Substitutions in a minibinder against a Naegleria PhnB-like protein

The target was a PhnB-like domain-containing protein from Naegleria.

Target sequence: MSQLALHPYLFFPGNCHEAMNYYQSILGGKLQILKADEEAEKRCPSMKGKVMHSCLQLDSGNVLQGSDDPNNSQVTHSGFSLSITAKSVEEGEKLFQALSNDGKVTMAFGKTSFSAGFGTCKDKYGVGWMVYVCTGNQSVSTTQ

Starting binder: SESLEYFVSYFRRYRRKYPGAGHPPFETAAYMFGRWLLRIAEEEGLDPDEARRAFEELLREFQ

All structures and binding outcomes here were computed, and none was checked by experiment.

For Y18W+T28I+F33M+E44R, the prediction was about the same affinity as the reference, meaning the best design so far, here the starting binder. In the binder's loop, W18 left target Q32 for H53. On helix 2, I28 still met target Y9, M33 kept target L34 but lost M52, and R44 gained a hydrogen bond to the backbone of target R43. Gains and losses may have cancelled, and none of the substitutions was kept.

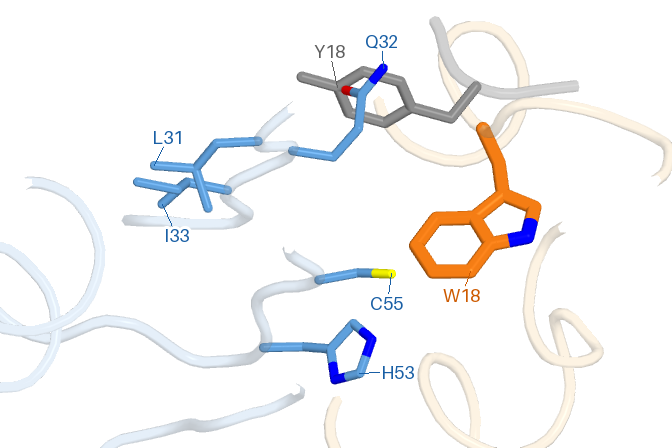
Y18W near target Q32 and H53, with the old side chain gray, the new one orange and target residues blue. Throughout, dashed lines are the polar contacts of just the one model drawn; only those that persist from model to model count as bonds in the text.

D49E left predicted binding essentially unaffected and was dropped. Neither acidic side chain had a lasting contact with the target from this spot on helix 3, so the extra methylene probably mattered little.

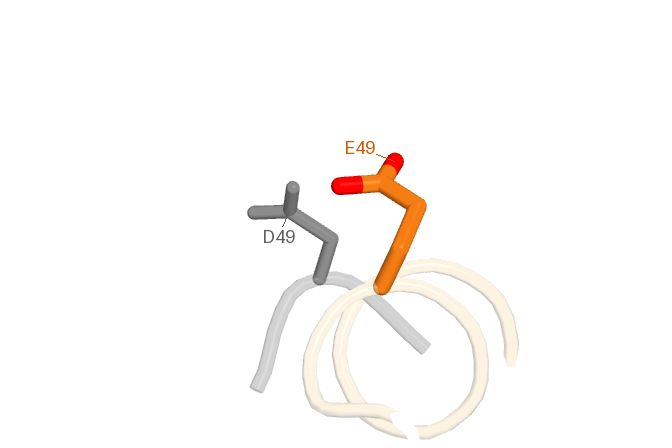
D49E, with no target residue close enough to be drawn.

Modelling placed E44L above the reference. The glutamate on helix 2 had only grazed target R43 and C44, whereas leucine settled against C44. Cysteine is fairly hydrophobic, so a nonpolar neighbor plausibly suited it better than a charged one. This mutant became the reference.

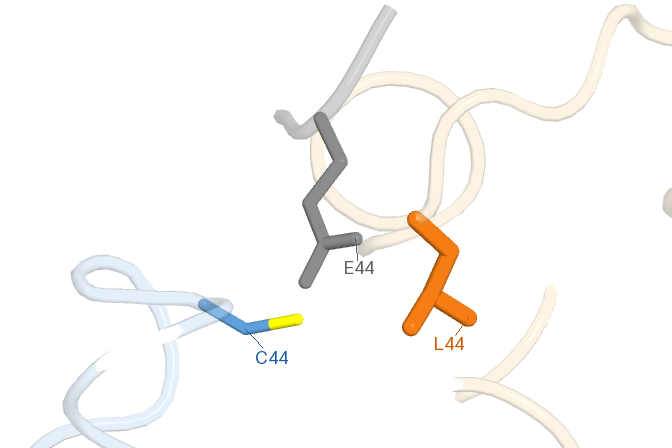
E44L beside target C44, with the old binder laid onto the new pose.

For Y14E, the predicted outcome was a loss of affinity. The tyrosine on helix 1 had lain across target strand residues Q32, I33, L34 and H53, while glutamate reached only L34. A smaller, charged side chain was probably a poor cover for this partly hydrophobic surface, and Y14 stayed.

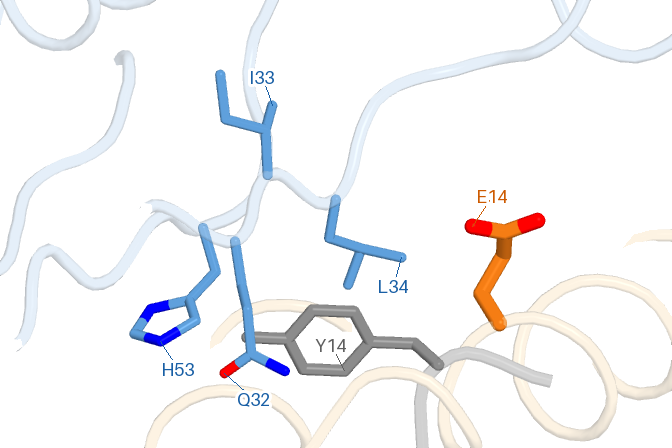
Y14E beside target Q32, I33, L34 and H53.

F7V came out with far poorer predicted binding and was discarded. From helix 1, phenylalanine had reached A40 and M47 in the target's helical region, but valine held no steady contact. A new salt bridge between binder R13 and target D37 did not compensate. Hydrophobicity alone was apparently insufficient here without the reach of a large side chain.

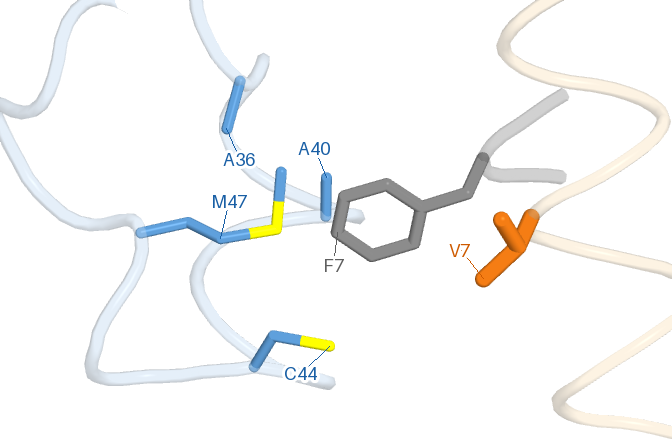
F7V near target A40, C44 and M47.

M32F+E43I fell below the reference in predicted binding. On helix 2, F32 retained target Y9 and F11 but lost the methionine's contact with P70. I43 still touched target C44 but could not make the glutamate's hydrogen bonds to the side chain and backbone of target S46. Either loss could have been responsible, and both substitutions were dropped.

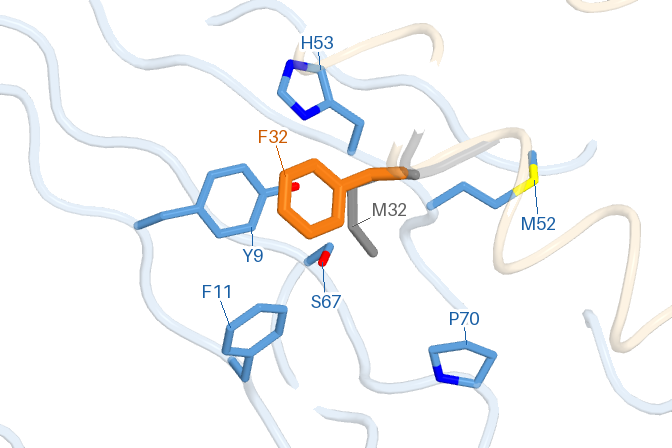
M32F among target Y9, F11 and P70.

The prediction for P24S+W36V was a large loss of affinity, with no reliable placement of the binder. In the reference, P24 on helix 2 had rested against target C55, V63 and Q65. W36 had contacted target M47, K50, M52, D68 and P70 and hydrogen-bonded to the D68 backbone. The discarded pair may have loosened the helix at two places, but the uncertain structure could not show this.

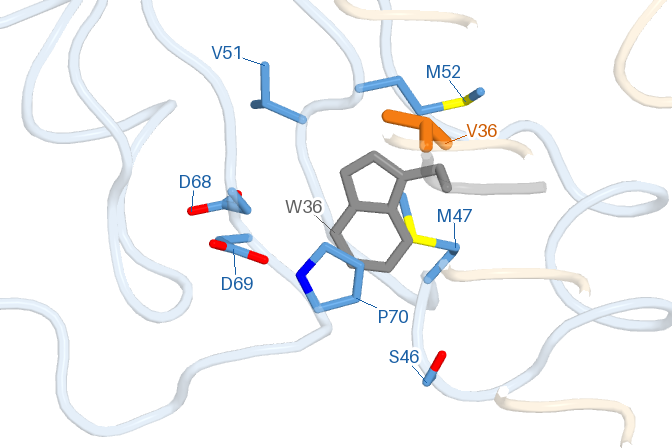
W36V near target M47, M52, D68 and P70.

Y10K+A21I improved predicted binding. The tyrosine on helix 1 had touched target A36, D37 and A40 and hydrogen-bonded to D37. Lysine gave up the alanine contacts but formed a salt bridge with D37. In the loop, A21 had skimmed target Q57, and I21 had no consistent partner. Charge pairing was the more visible explanation, though neither substitution was isolated. Both entered the reference.

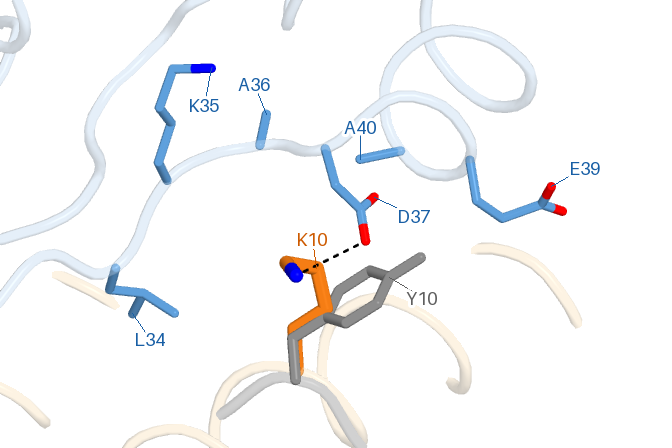
Y10K near target A36, D37 and A40.

Modelling put F7Y+K10L+Y14F+E42R above the reference. Y7 kept the phenylalanine's contacts with target A40, C44, M47 and M52, and added a hydrogen bond to the A40 backbone. L10 gave up the salt bridge and only brushed the target, but binder R13 now paired with target D37. F14 retained all the tyrosine's partners, suggesting that the ring mattered more than the hydroxyl there. R42 on helix 2 just reached target N71, where glutamate had had no stable contact. Credit could not be divided, and all four were carried forward.

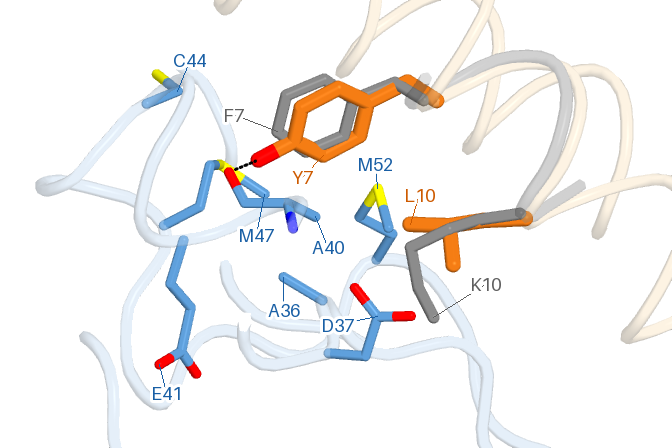
F7Y and K10L near target D37, A40, C44, M47 and M52.

For Y7F+Y18N+W36V+R39A, the predicted outcome was a large drop in affinity. F7 lost the hydrogen bond to target A40, and V36 kept only target M52 from the tryptophan's broad footprint. A39 on helix 2 touched target P70 but lacked the arginine's hydrogen bond to its backbone. N18 gained a hydrogen bond to target Q32. The shrinkage at position 36 was the likeliest cause, though not separable here, and the mutant was set aside.

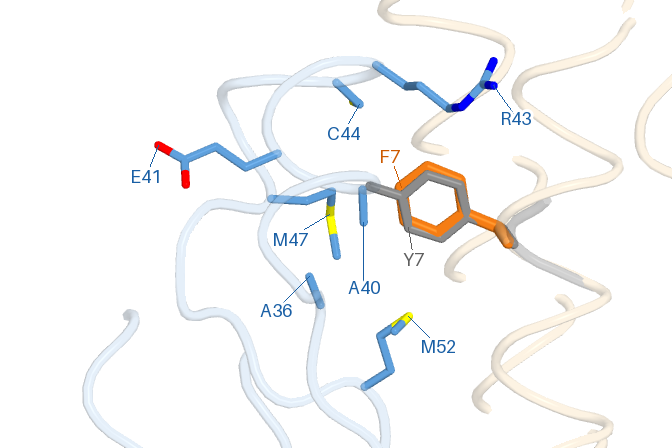
Y7F near target A40, C44, M47 and M52.

P25V made little difference to predicted binding and was not kept. On helix 2, valine packed against target C55 and Q65, which proline had only skirted. The contacts did not explain why closer packing brought no benefit.

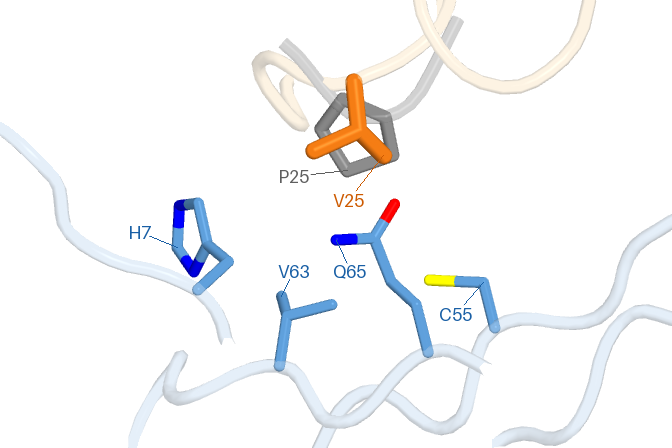
P25V near target C55 and Q65.

Y18F was modelled as roughly level with the reference. Both rings leaned on target Q32 from the binder's loop, so the hydroxyl seemed to contribute little. Y18 was retained.

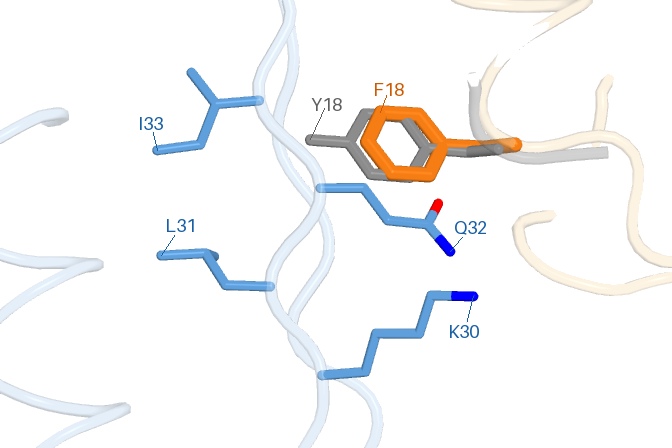
Y18F beside target Q32.

The prediction for T28D+M32Q was a steep loss of affinity, and no trustworthy binding pose emerged. In the reference, T28 had touched target Y9, and M32 had met target Y9, F11 and P70. Aspartate and glutamine are costly to strip of water and probably suited this aromatic patch poorly. Neither was kept.

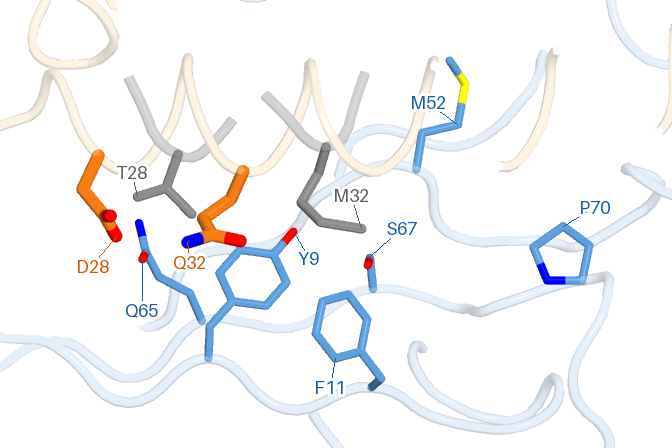
T28D and M32Q near target Y9, F11 and P70.

Y7F+L10A+P25V+L44Q gave much poorer predicted binding and was discarded. F7 kept its packing but lost the hydrogen bond to target A40, and polar Q44 only grazed target C44, where leucine had packed. A10 made even less contact than L10, while V25 touched target C55. Binder S3 and Y6 also lost hydrogen bonds to target R43 and D37, respectively. Several losses along the target's helical region may have added up.

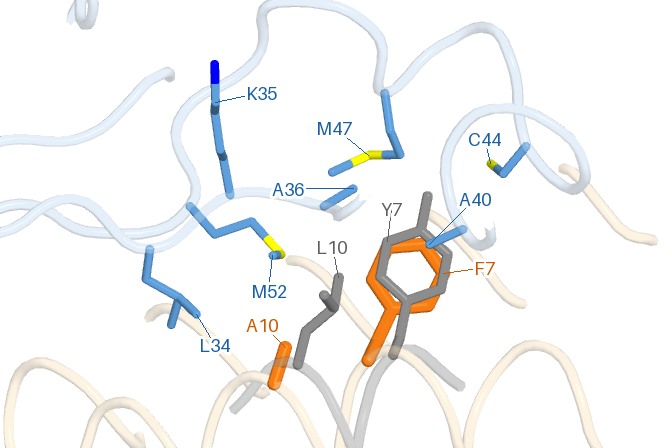
Y7F and L10A near target L34, A36, A40 and M47.

Modelling placed M32Q below the reference, so M32 stayed. Glutamine still met target Y9 and F11 but lost P70, as phenylalanine had. Methionine's flexible, nonpolar chain seemed better able to span all three. The decline was milder than for T28D+M32Q, implying that the aspartate had added to that pair's loss.

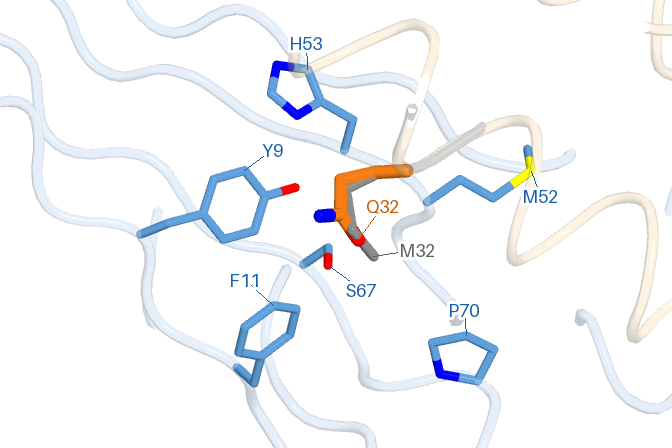
M32Q among target Y9, F11 and P70.

For W36V, the predicted outcome was a large loss of affinity. Valine kept target M47 and M52 but lost K50, D68, D69 and P70, along with the hydrogen bond to the D68 backbone. Binder M32, I40 and L44 lost contacts too. Tryptophan's broad ring and hydrogen-bond donor apparently anchored helix 2, and their removal could have accounted for much of the decline in both earlier mutants containing W36V. W36 was retained.

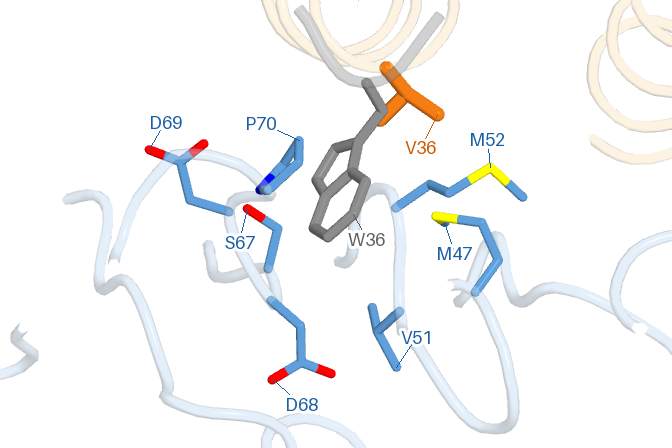
W36V near target M47, M52, D68 and P70.

The best design overall differed from the start by F7Y+Y10L+Y14F+A21I+E42R+E44L. It was predicted to bind far better than the starting binder, with a confidently modelled interface.

Final binder: SESLEYYVSLFRRFRRKYPGIGHPPFETAAYMFGRWLLRIARELGLDPDEARRAFEELLREFQ

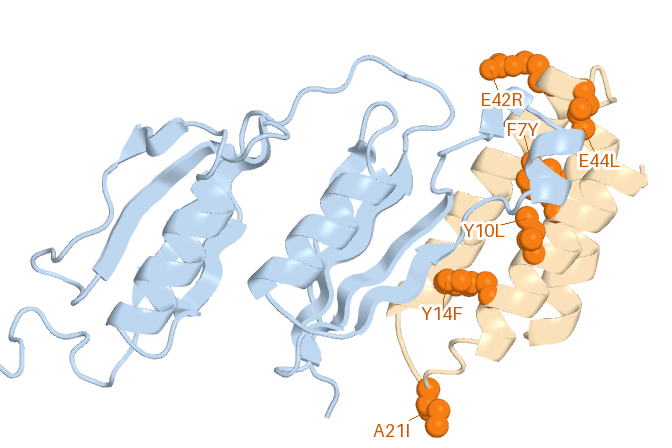
The final complex, with the target pale blue, the binder pale orange and side chains that differ from the start as orange spheres.

The predictions favored three aromatic anchors on the binder: tryptophan at 36, reaching from target M47 and M52 to the D68–P70 loop; a ring at 7 against target A40, C44 and M47; and a ring at 14 across target Q32–L34 and H53. Tyrosine at 7 offered an extra backbone hydrogen bond, though its benefit was never isolated. Around these anchors, the models preferred methionine at 32 against target Y9, F11 and P70, and leucine at 44 against target C44. Each improvement after E44L also placed a basic binder residue, K10 or R13, against target D37, although that pairing could not rescue F7V.

The predictions argued against shrinking positions 7 or 36 to valine, putting an acid at 14 or probably 28, and making position 32 polar. The small changes tried at binder positions 18, 25 and 49 were tolerated but offered no computed gain.